Designing a nanobody against a Listeria grayi ABM domain-containing protein

The target, an ABM domain-containing protein from Listeria grayi: MIFIQARLTVKTEKIDTFVEKAQSLIAASTAETGNVRYELVKAVDQPNVFYMLEQWQDAAAVASHNESAHFKGFSEQSAILLEANPEITLLQPLKEGNN

The starting nanobody, numbered sequentially along its chain: QVQLVESGGGLVQAGDSLRLSCAASGRIFFPGSMGWFRQALGKEREFVAVINWLEGRTYYTDSVKGRFTISRDNAKNTVYLQMNSLKPEDTAVYYCARSRNPLATEDNFGDRVDYWGQGTQVTVSS

All structures and changes in binding here are computed, not measured.

Q: Is the interaction likely to be reinforced by giving the binder isoleucine in place of Phe29, leucine in place of Phe30, arginine in place of Leu54 and histidine in place of Arg112?

A: No, likely undermined. In the parent sequence, the best design so far, both phenylalanines touch target Phe71, Leu54 meets a hydrophobic patch, and Arg112 forms a salt bridge with target Glu67. The variant cannot be placed reliably, so which mutation matters is unclear.

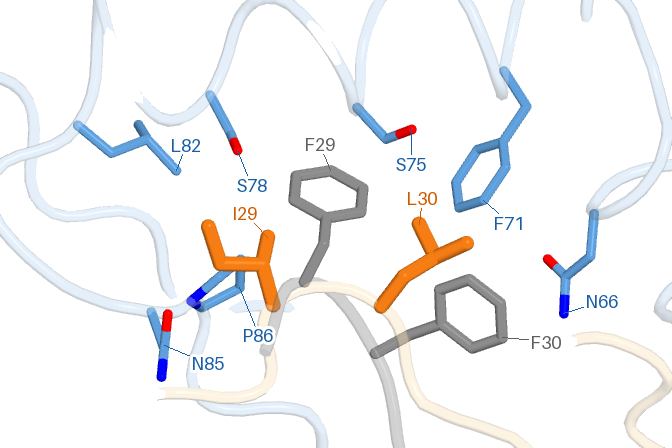
Isoleucine 29 and leucine 30 overlaid on the parent's pose near target Phe71 and Pro86, with old side chains gray, new ones orange and target residues blue. Each close-up shows one of several predicted models, with close polar atoms joined by dashes; a bond that most other predictions lack is treated as absent in the text.

Q: True or false: lysine in place of Arg27, isoleucine in place of Phe29 and tryptophan in place of Glu55 are expected to weaken the binder.

A: True, predicted binding weakens, and the pose is uncertain. Isoleucine may fit poorly where the ring of Phe29 lies against target Phe71, Phe74 and Pro86.

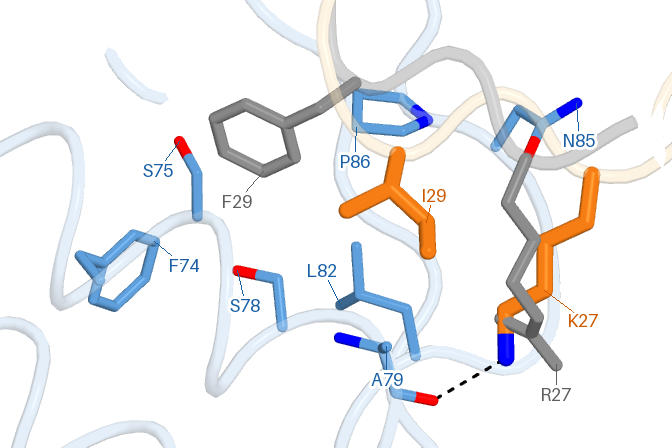
Isoleucine 29 and lysine 27 near target Phe74, Ala79 and Pro86.

Q: Do phenylalanine in place of Trp53 and alanine in place of Leu54 make this a weaker binder, as modelled?

A: Yes, weaker in the prediction, with no dependable pose. In the parent's CDR2 loop, Trp53 covers target Ile88, and Leu54 covers target Ala59, Val62 and Leu90. Smaller side chains probably bury less of this greasy surface.

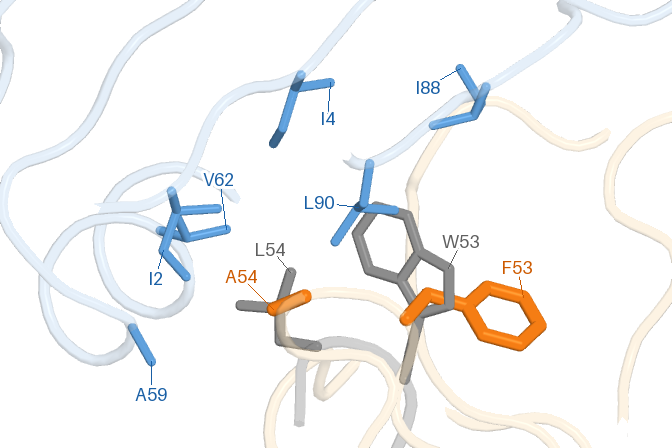
Alanine 54 and phenylalanine 53 near target Val62, Ile88 and Leu90.

Q: Is the target predicted to be bound less tightly with leucine in place of Phe30, glutamine in place of Trp53, valine in place of Leu54 and asparagine in place of Arg112?

A: Yes, less tightly, as modelled. The new contacts are uncertain, but two contacting rings and the charge paired with target Glu67 disappear together.

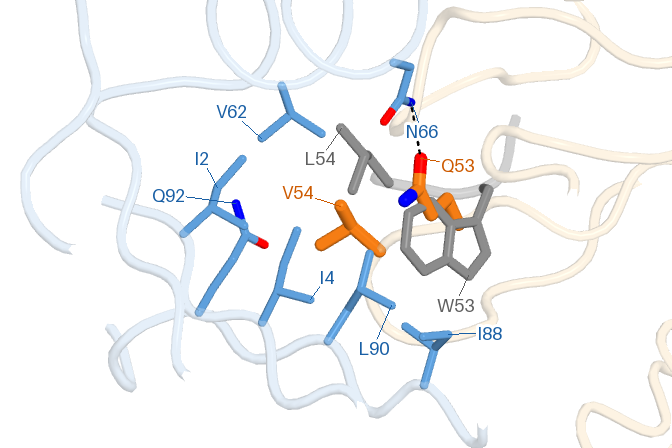
Valine 54 and glutamine 53 near target Val62, Ile88 and Leu90.

Q: So if I introduce leucine in place of Ile28 and tryptophan in place of Leu103, does computed binding go down?

A: Yes, it is predicted to drop, and no clear pose emerges. Ile28 makes a backbone hydrogen bond with target Asn85, while Leu103 rests on target Ala59, where tryptophan may be too bulky.

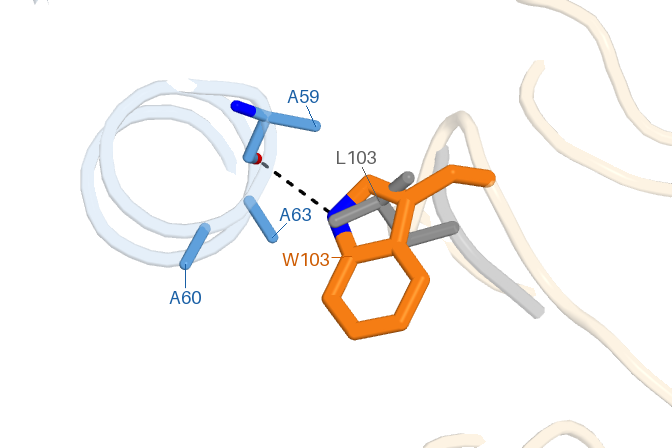
Tryptophan 103 near target Ala59, Ala60 and Ala63.

Q: Is the interaction likely to be reinforced by alanine in place of Phe29, aspartate in place of Leu54, glutamate in place of Pro102 and methionine in place of Leu103?

A: No, likely undermined, with no trustworthy structure. Leu54 and Pro102 both touch target Val62, and burying acids there is probably costly. Alanine also removes the ring that meets target Phe71 and Phe74.

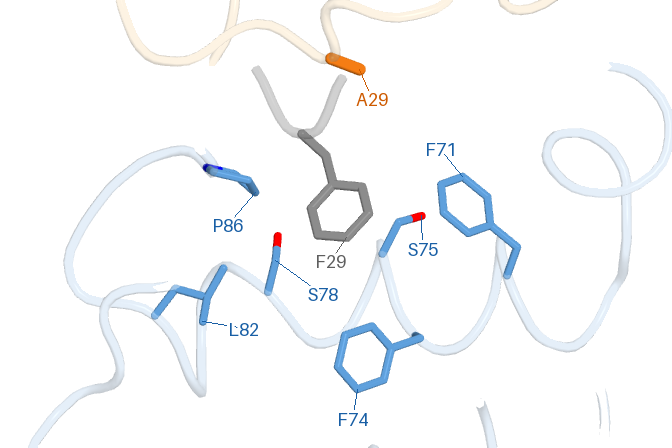
Alanine 29 overlaid on the parent's pose near target Phe71, Phe74 and Pro86.

Q: True or false: tyrosine in place of Arg27, tryptophan in place of Ile28 and tyrosine in place of Arg100 are expected to weaken the binder.

A: False, it is predicted to bind more strongly and becomes the parent sequence. Arg27 and Arg100 sit near target Lys11 and Lys72 respectively, so replacing them plausibly relieves repulsion. Tyr27 hydrogen bonds to target Ser78 and lies against Ala79, Asn85 and Pro86. Trp28 keeps the backbone bond to target Asn85 and adds packing, while Tyr100 gains a backbone bond to target Asn66.

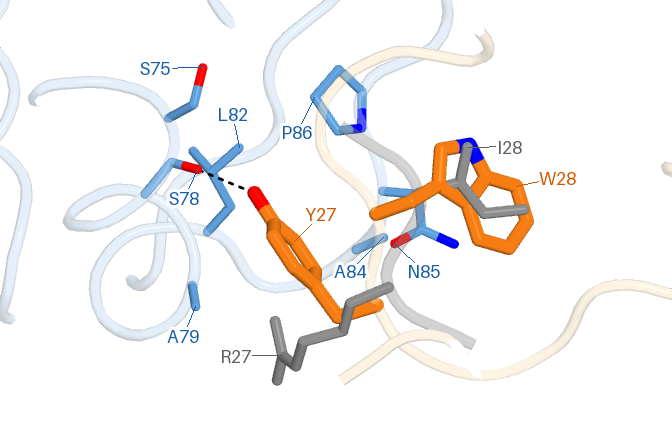
Tyrosine 27 and tryptophan 28 near target Ser78, Asn85 and Pro86.

Q: Do arginine in place of Tyr27 and alanine in place of Arg112 make this a weaker binder, as modelled?

A: Yes, computed binding is weaker, and the pose is unresolved. Position 27 regains a charge that target Lys11 may repel, while position 112 loses one that attracts target Glu67. An arginine's value seems to depend on its neighbors.

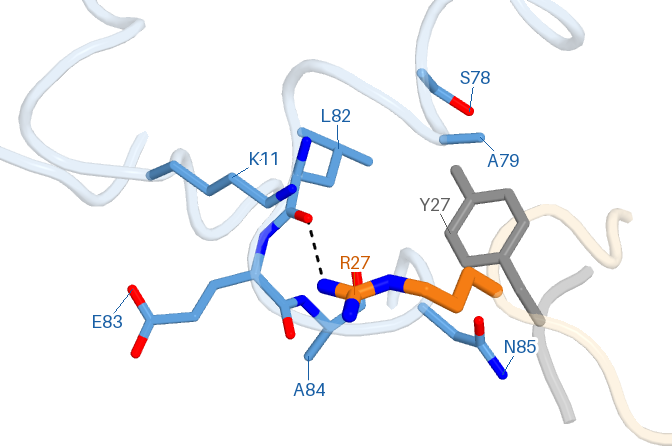
Arginine 27 near target Lys11, Ser78 and Asn85.

Q: Is the target expected to be bound less tightly with asparagine in place of Gly26 and leucine in place of Phe29?

A: No, more tightly by prediction, and both mutations are kept. The binder shifts: Asn26 meets target Ala79 instead of bonding to Asn85, Leu29 has no stable partner, and Tyr27 loses its bond to target Ser78. Trp28 now reaches target Leu8, Phe71 and Phe74, apparently taking over the role of Phe29.

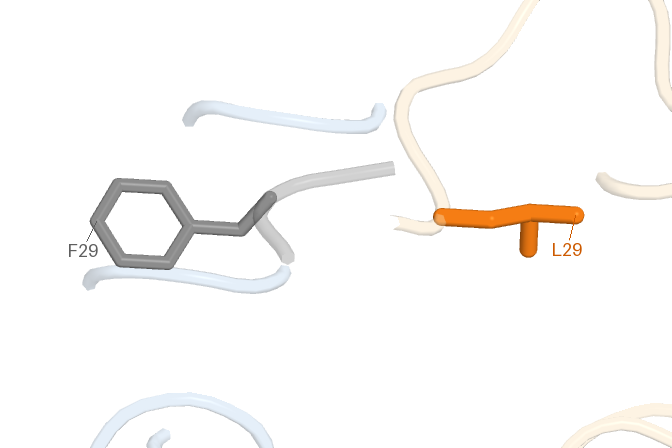
Leucine in place of Phe29, with the old binder overlaid on the new pose.

Q: So if I introduce tyrosine in place of Trp53, does computed binding go down?

A: Yes, predicted binding drops sharply, leaving no reliable pose. Trp53 spans target Ile4, Thr89 and Leu90. This lone mutation suggests that those strands need a broader, less polar ring than tyrosine offers.

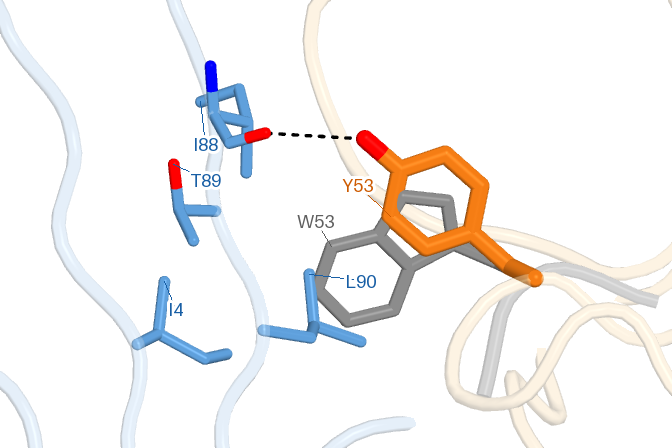
Tyrosine 53 near target Ile4, Thr89 and Leu90.

Q: Is the interaction likely to be reinforced by aspartate in place of Pro31 and tyrosine in place of Leu54?

A: No, likely undermined. Asp31 adds a hydrogen bond to target Ser75, and Tyr54 trades target Ile2 and Ala59 for Ile4 and Ile88. But the binder moves, and Trp28 leaves target Leu8, Phe71 and Phe74, which may outweigh the gains.

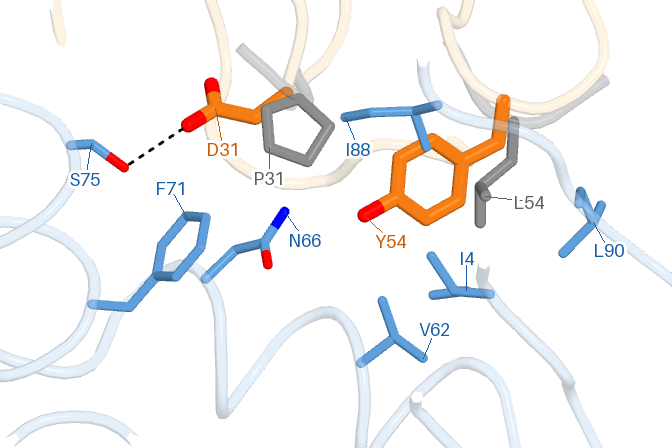
Tyrosine 54 and aspartate 31 near target Ser75 and Ile88, with the old binder overlaid on the new pose.

Q: True or false: glycine in place of Asn26, isoleucine in place of Trp28, leucine in place of Pro31 and asparagine in place of Leu103 are expected to weaken the binder.

A: True, it is modelled as weaker. Ile28 still touches target Phe71 but misses Leu8, Phe74, Pro86 and Ile88. Gly26 releases target Ala79, and Asn103 only grazes target Ala59. New packing by Leu31 on target Phe71 and Ile88 apparently cannot compensate.

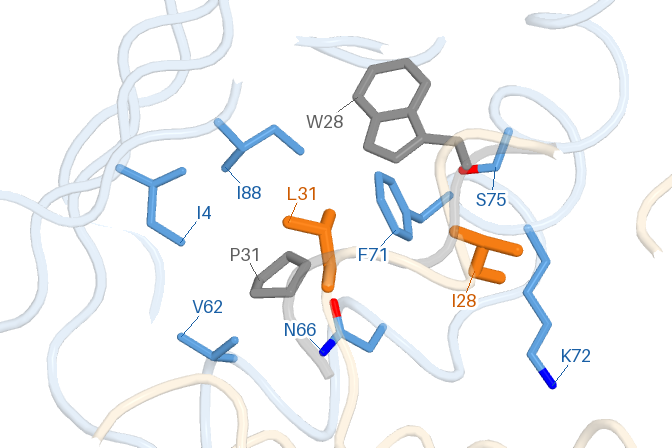
Isoleucine 28 and leucine 31 near target Phe71, Ser75 and Ile88.

Q: Do tyrosine in place of Pro31, isoleucine in place of Tyr100 and lysine in place of Pro102 make this a weaker binder, as modelled?

A: Yes, far weaker by prediction, with no credible pose. Isoleucine lacks the ring and hydroxyl of Tyr100, which lies along target Ala63 and Asn66 and hydrogen bonds to Glu67. Lysine may also suit the target's nonpolar Val62 and Ala63 poorly.

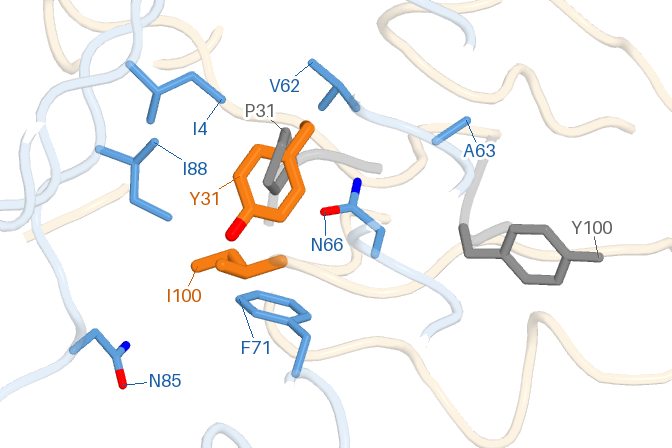
Tyrosine 31 and isoleucine 100 near target Ala63, Asn66 and Phe71.

Q: Is the target predicted to be bound less tightly with tryptophan in place of Asn26, isoleucine in place of Trp28 and histidine in place of Tyr100?

A: Yes, much less tightly, as computed. The binder repositions, with Trp26 still on target Ala79. Ile28 leaves the target's Phe71 and Phe74 for Ala79, Leu82 and Ala84, and His100 touches target Lys72 without the bonds to Asn66 and Glu67. Both losses probably contribute.

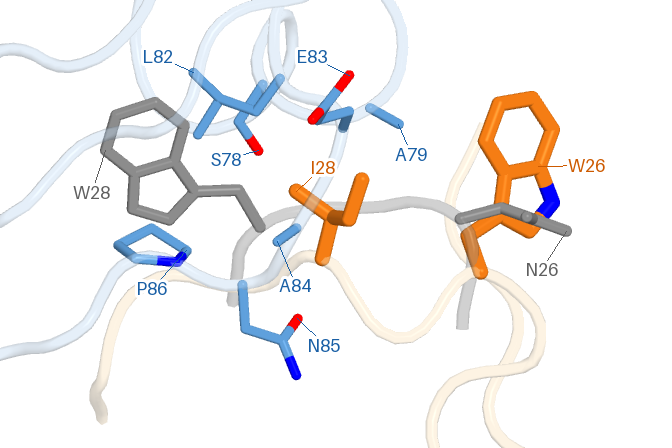
Isoleucine 28 and tryptophan 26 near target Ala79 and Leu82, with the old binder overlaid on the new pose.

Q: So if I introduce phenylalanine in place of each of Tyr27, Tyr100 and Tyr115, and methionine in place of Leu103, does computed binding go down?

A: Yes, it is expected to drop. Phe27 gains packing on the target loop around Ala84, Met103 stays on target Ala59, and Phe115 makes no lasting contact. The cost may come from Phe100 losing the hydrogen bond to target Glu67, or from a shift that takes Trp28 off target Phe71 and Ile88.

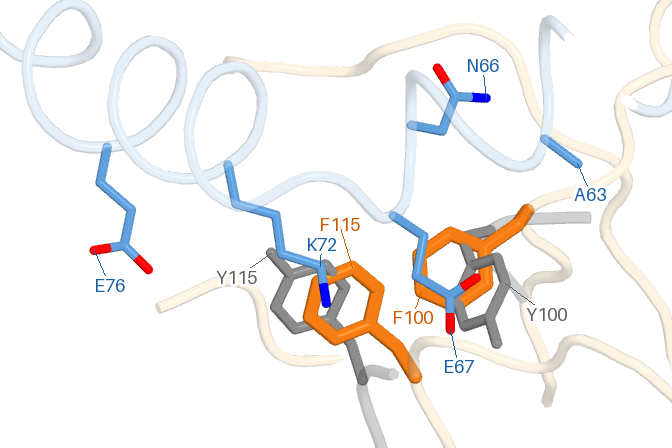
Phenylalanines 100 and 115 near target Glu67, Lys72 and Glu76.

Q: Is the interaction likely to be reinforced by tyrosine in place of Phe30 and asparagine in place of Arg57?

A: No, likely undermined. Phe30 only brushes target Ile88, whereas Tyr30 meets target Ile4, Asn66 and Phe71 and hydrogen bonds to target Glu54. Position 57 has no steady partner either way. Although binder Asp114 leaves target Lys72, the contacts do not explain the result.

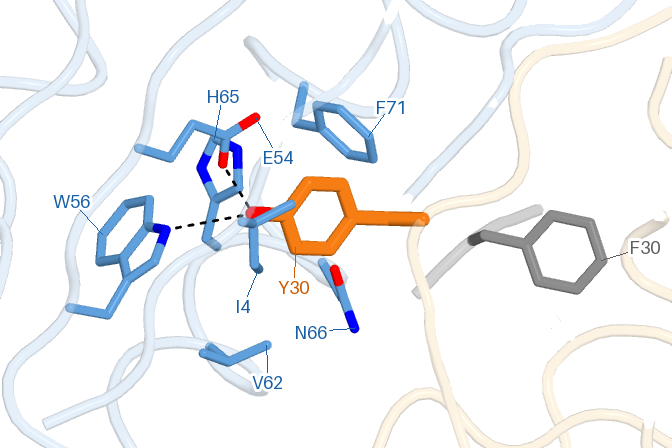
Tyrosine 30 near target Ile4, Glu54 and Phe71.

Q: True or false: methionine in place of Phe30 is expected to weaken the binder.

A: False, predicted binding strengthens, and Met30 enters the parent sequence. Both side chains merely skim target Ile88, so the benefit may be indirect: Tyr27 gains packing on target Asn85 and Pro86, and Trp28 on target Ala6.

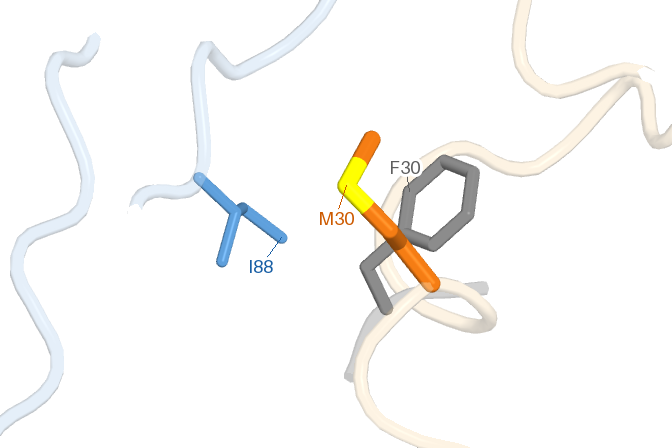
Methionine 30 near target Ile88.

Q: Do phenylalanine in place of Met30, phenylalanine in place of Pro31, glutamate in place of Met34 and aspartate in place of Gly56 make this a weaker binder, as modelled?

A: No, a stronger one by prediction, and all four carry forward. Phe31 keeps the backbone bond to target Asn66 and the contact with Ile88, adding packing on Asn66 and Phe71. Phe30 makes only glancing contact, and neither acid engages the target. As the binder shifts, Tyr27 reaches target Leu82 and Glu83, and Trp28 leaves target Ala6 and Leu8. No single mutation can be credited.

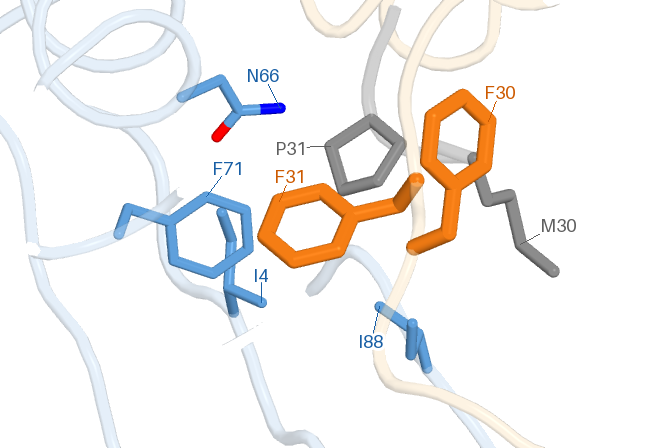
Phenylalanines 31 and 30 near target Asn66, Phe71 and Ile88.

Q: Is the target expected to be bound less tightly with tyrosine in place of Trp28?

A: No, about equally tightly in the model, so the parent sequence stays. Tyr28 keeps target Ala79 but loses Ser75, and Tyr115 loses its hydrogen bond to target Glu76. Position 28 may matter less now that Leu29 covers target Phe71 and Phe74.

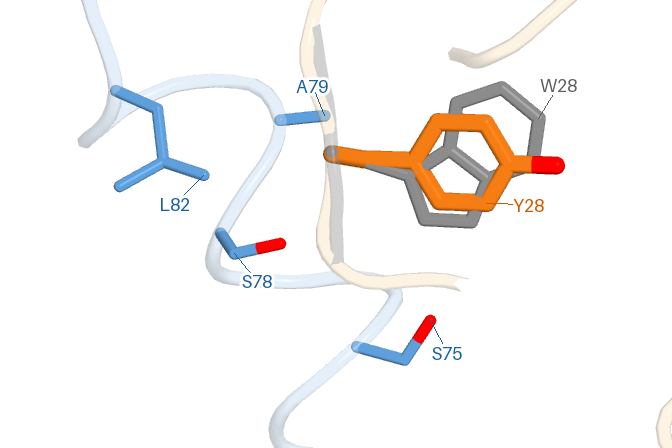
Tyrosine 28 near target Ser75 and Ala79.

The best design comes from the step that introduces Phe31, and is predicted to bind far better than the start: QVQLVESGGGLVQAGDSLRLSCAASNYWLFFGSEGWFRQALGKEREFVAVINWLEDRTYYTDSVKGRFTISRDNAKNTVYLQMNSLKPEDTAVYYCARSYNPLATEDNFGDRVDYWGQGTQVTVSS

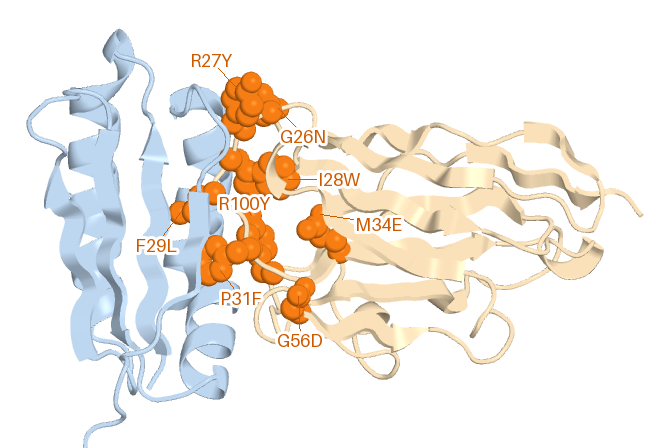
The final complex, with the target pale blue, the binder pale orange and side chains that differ from the start as orange spheres.

The predictions favor hydrophobic cover for target Phe71, Phe74, Pro86 and Ile88, supplied here by Leu29 and Phe31 in CDR1. Beside them, Tyr27 lies along the target loop from Leu82 to Asn85, and position 28 accepts tryptophan or tyrosine. In CDR2 they favor tryptophan at 53 and leucine at 54, against the target's nonpolar patch around Leu90.

In CDR3 they favor tyrosine at 100 for packing and hydrogen bonding, and nonpolar Pro102 and Leu103 against target Ala63 and Ala59. Charges are best paired, Arg112 with target Glu67 and Asp114 with target Lys72. The clearest thing to avoid is tyrosine at 53. Combined mutations also argue, less directly, against arginine at 27 or 100, charges at 54 or 102, and isoleucine or alanine at 29.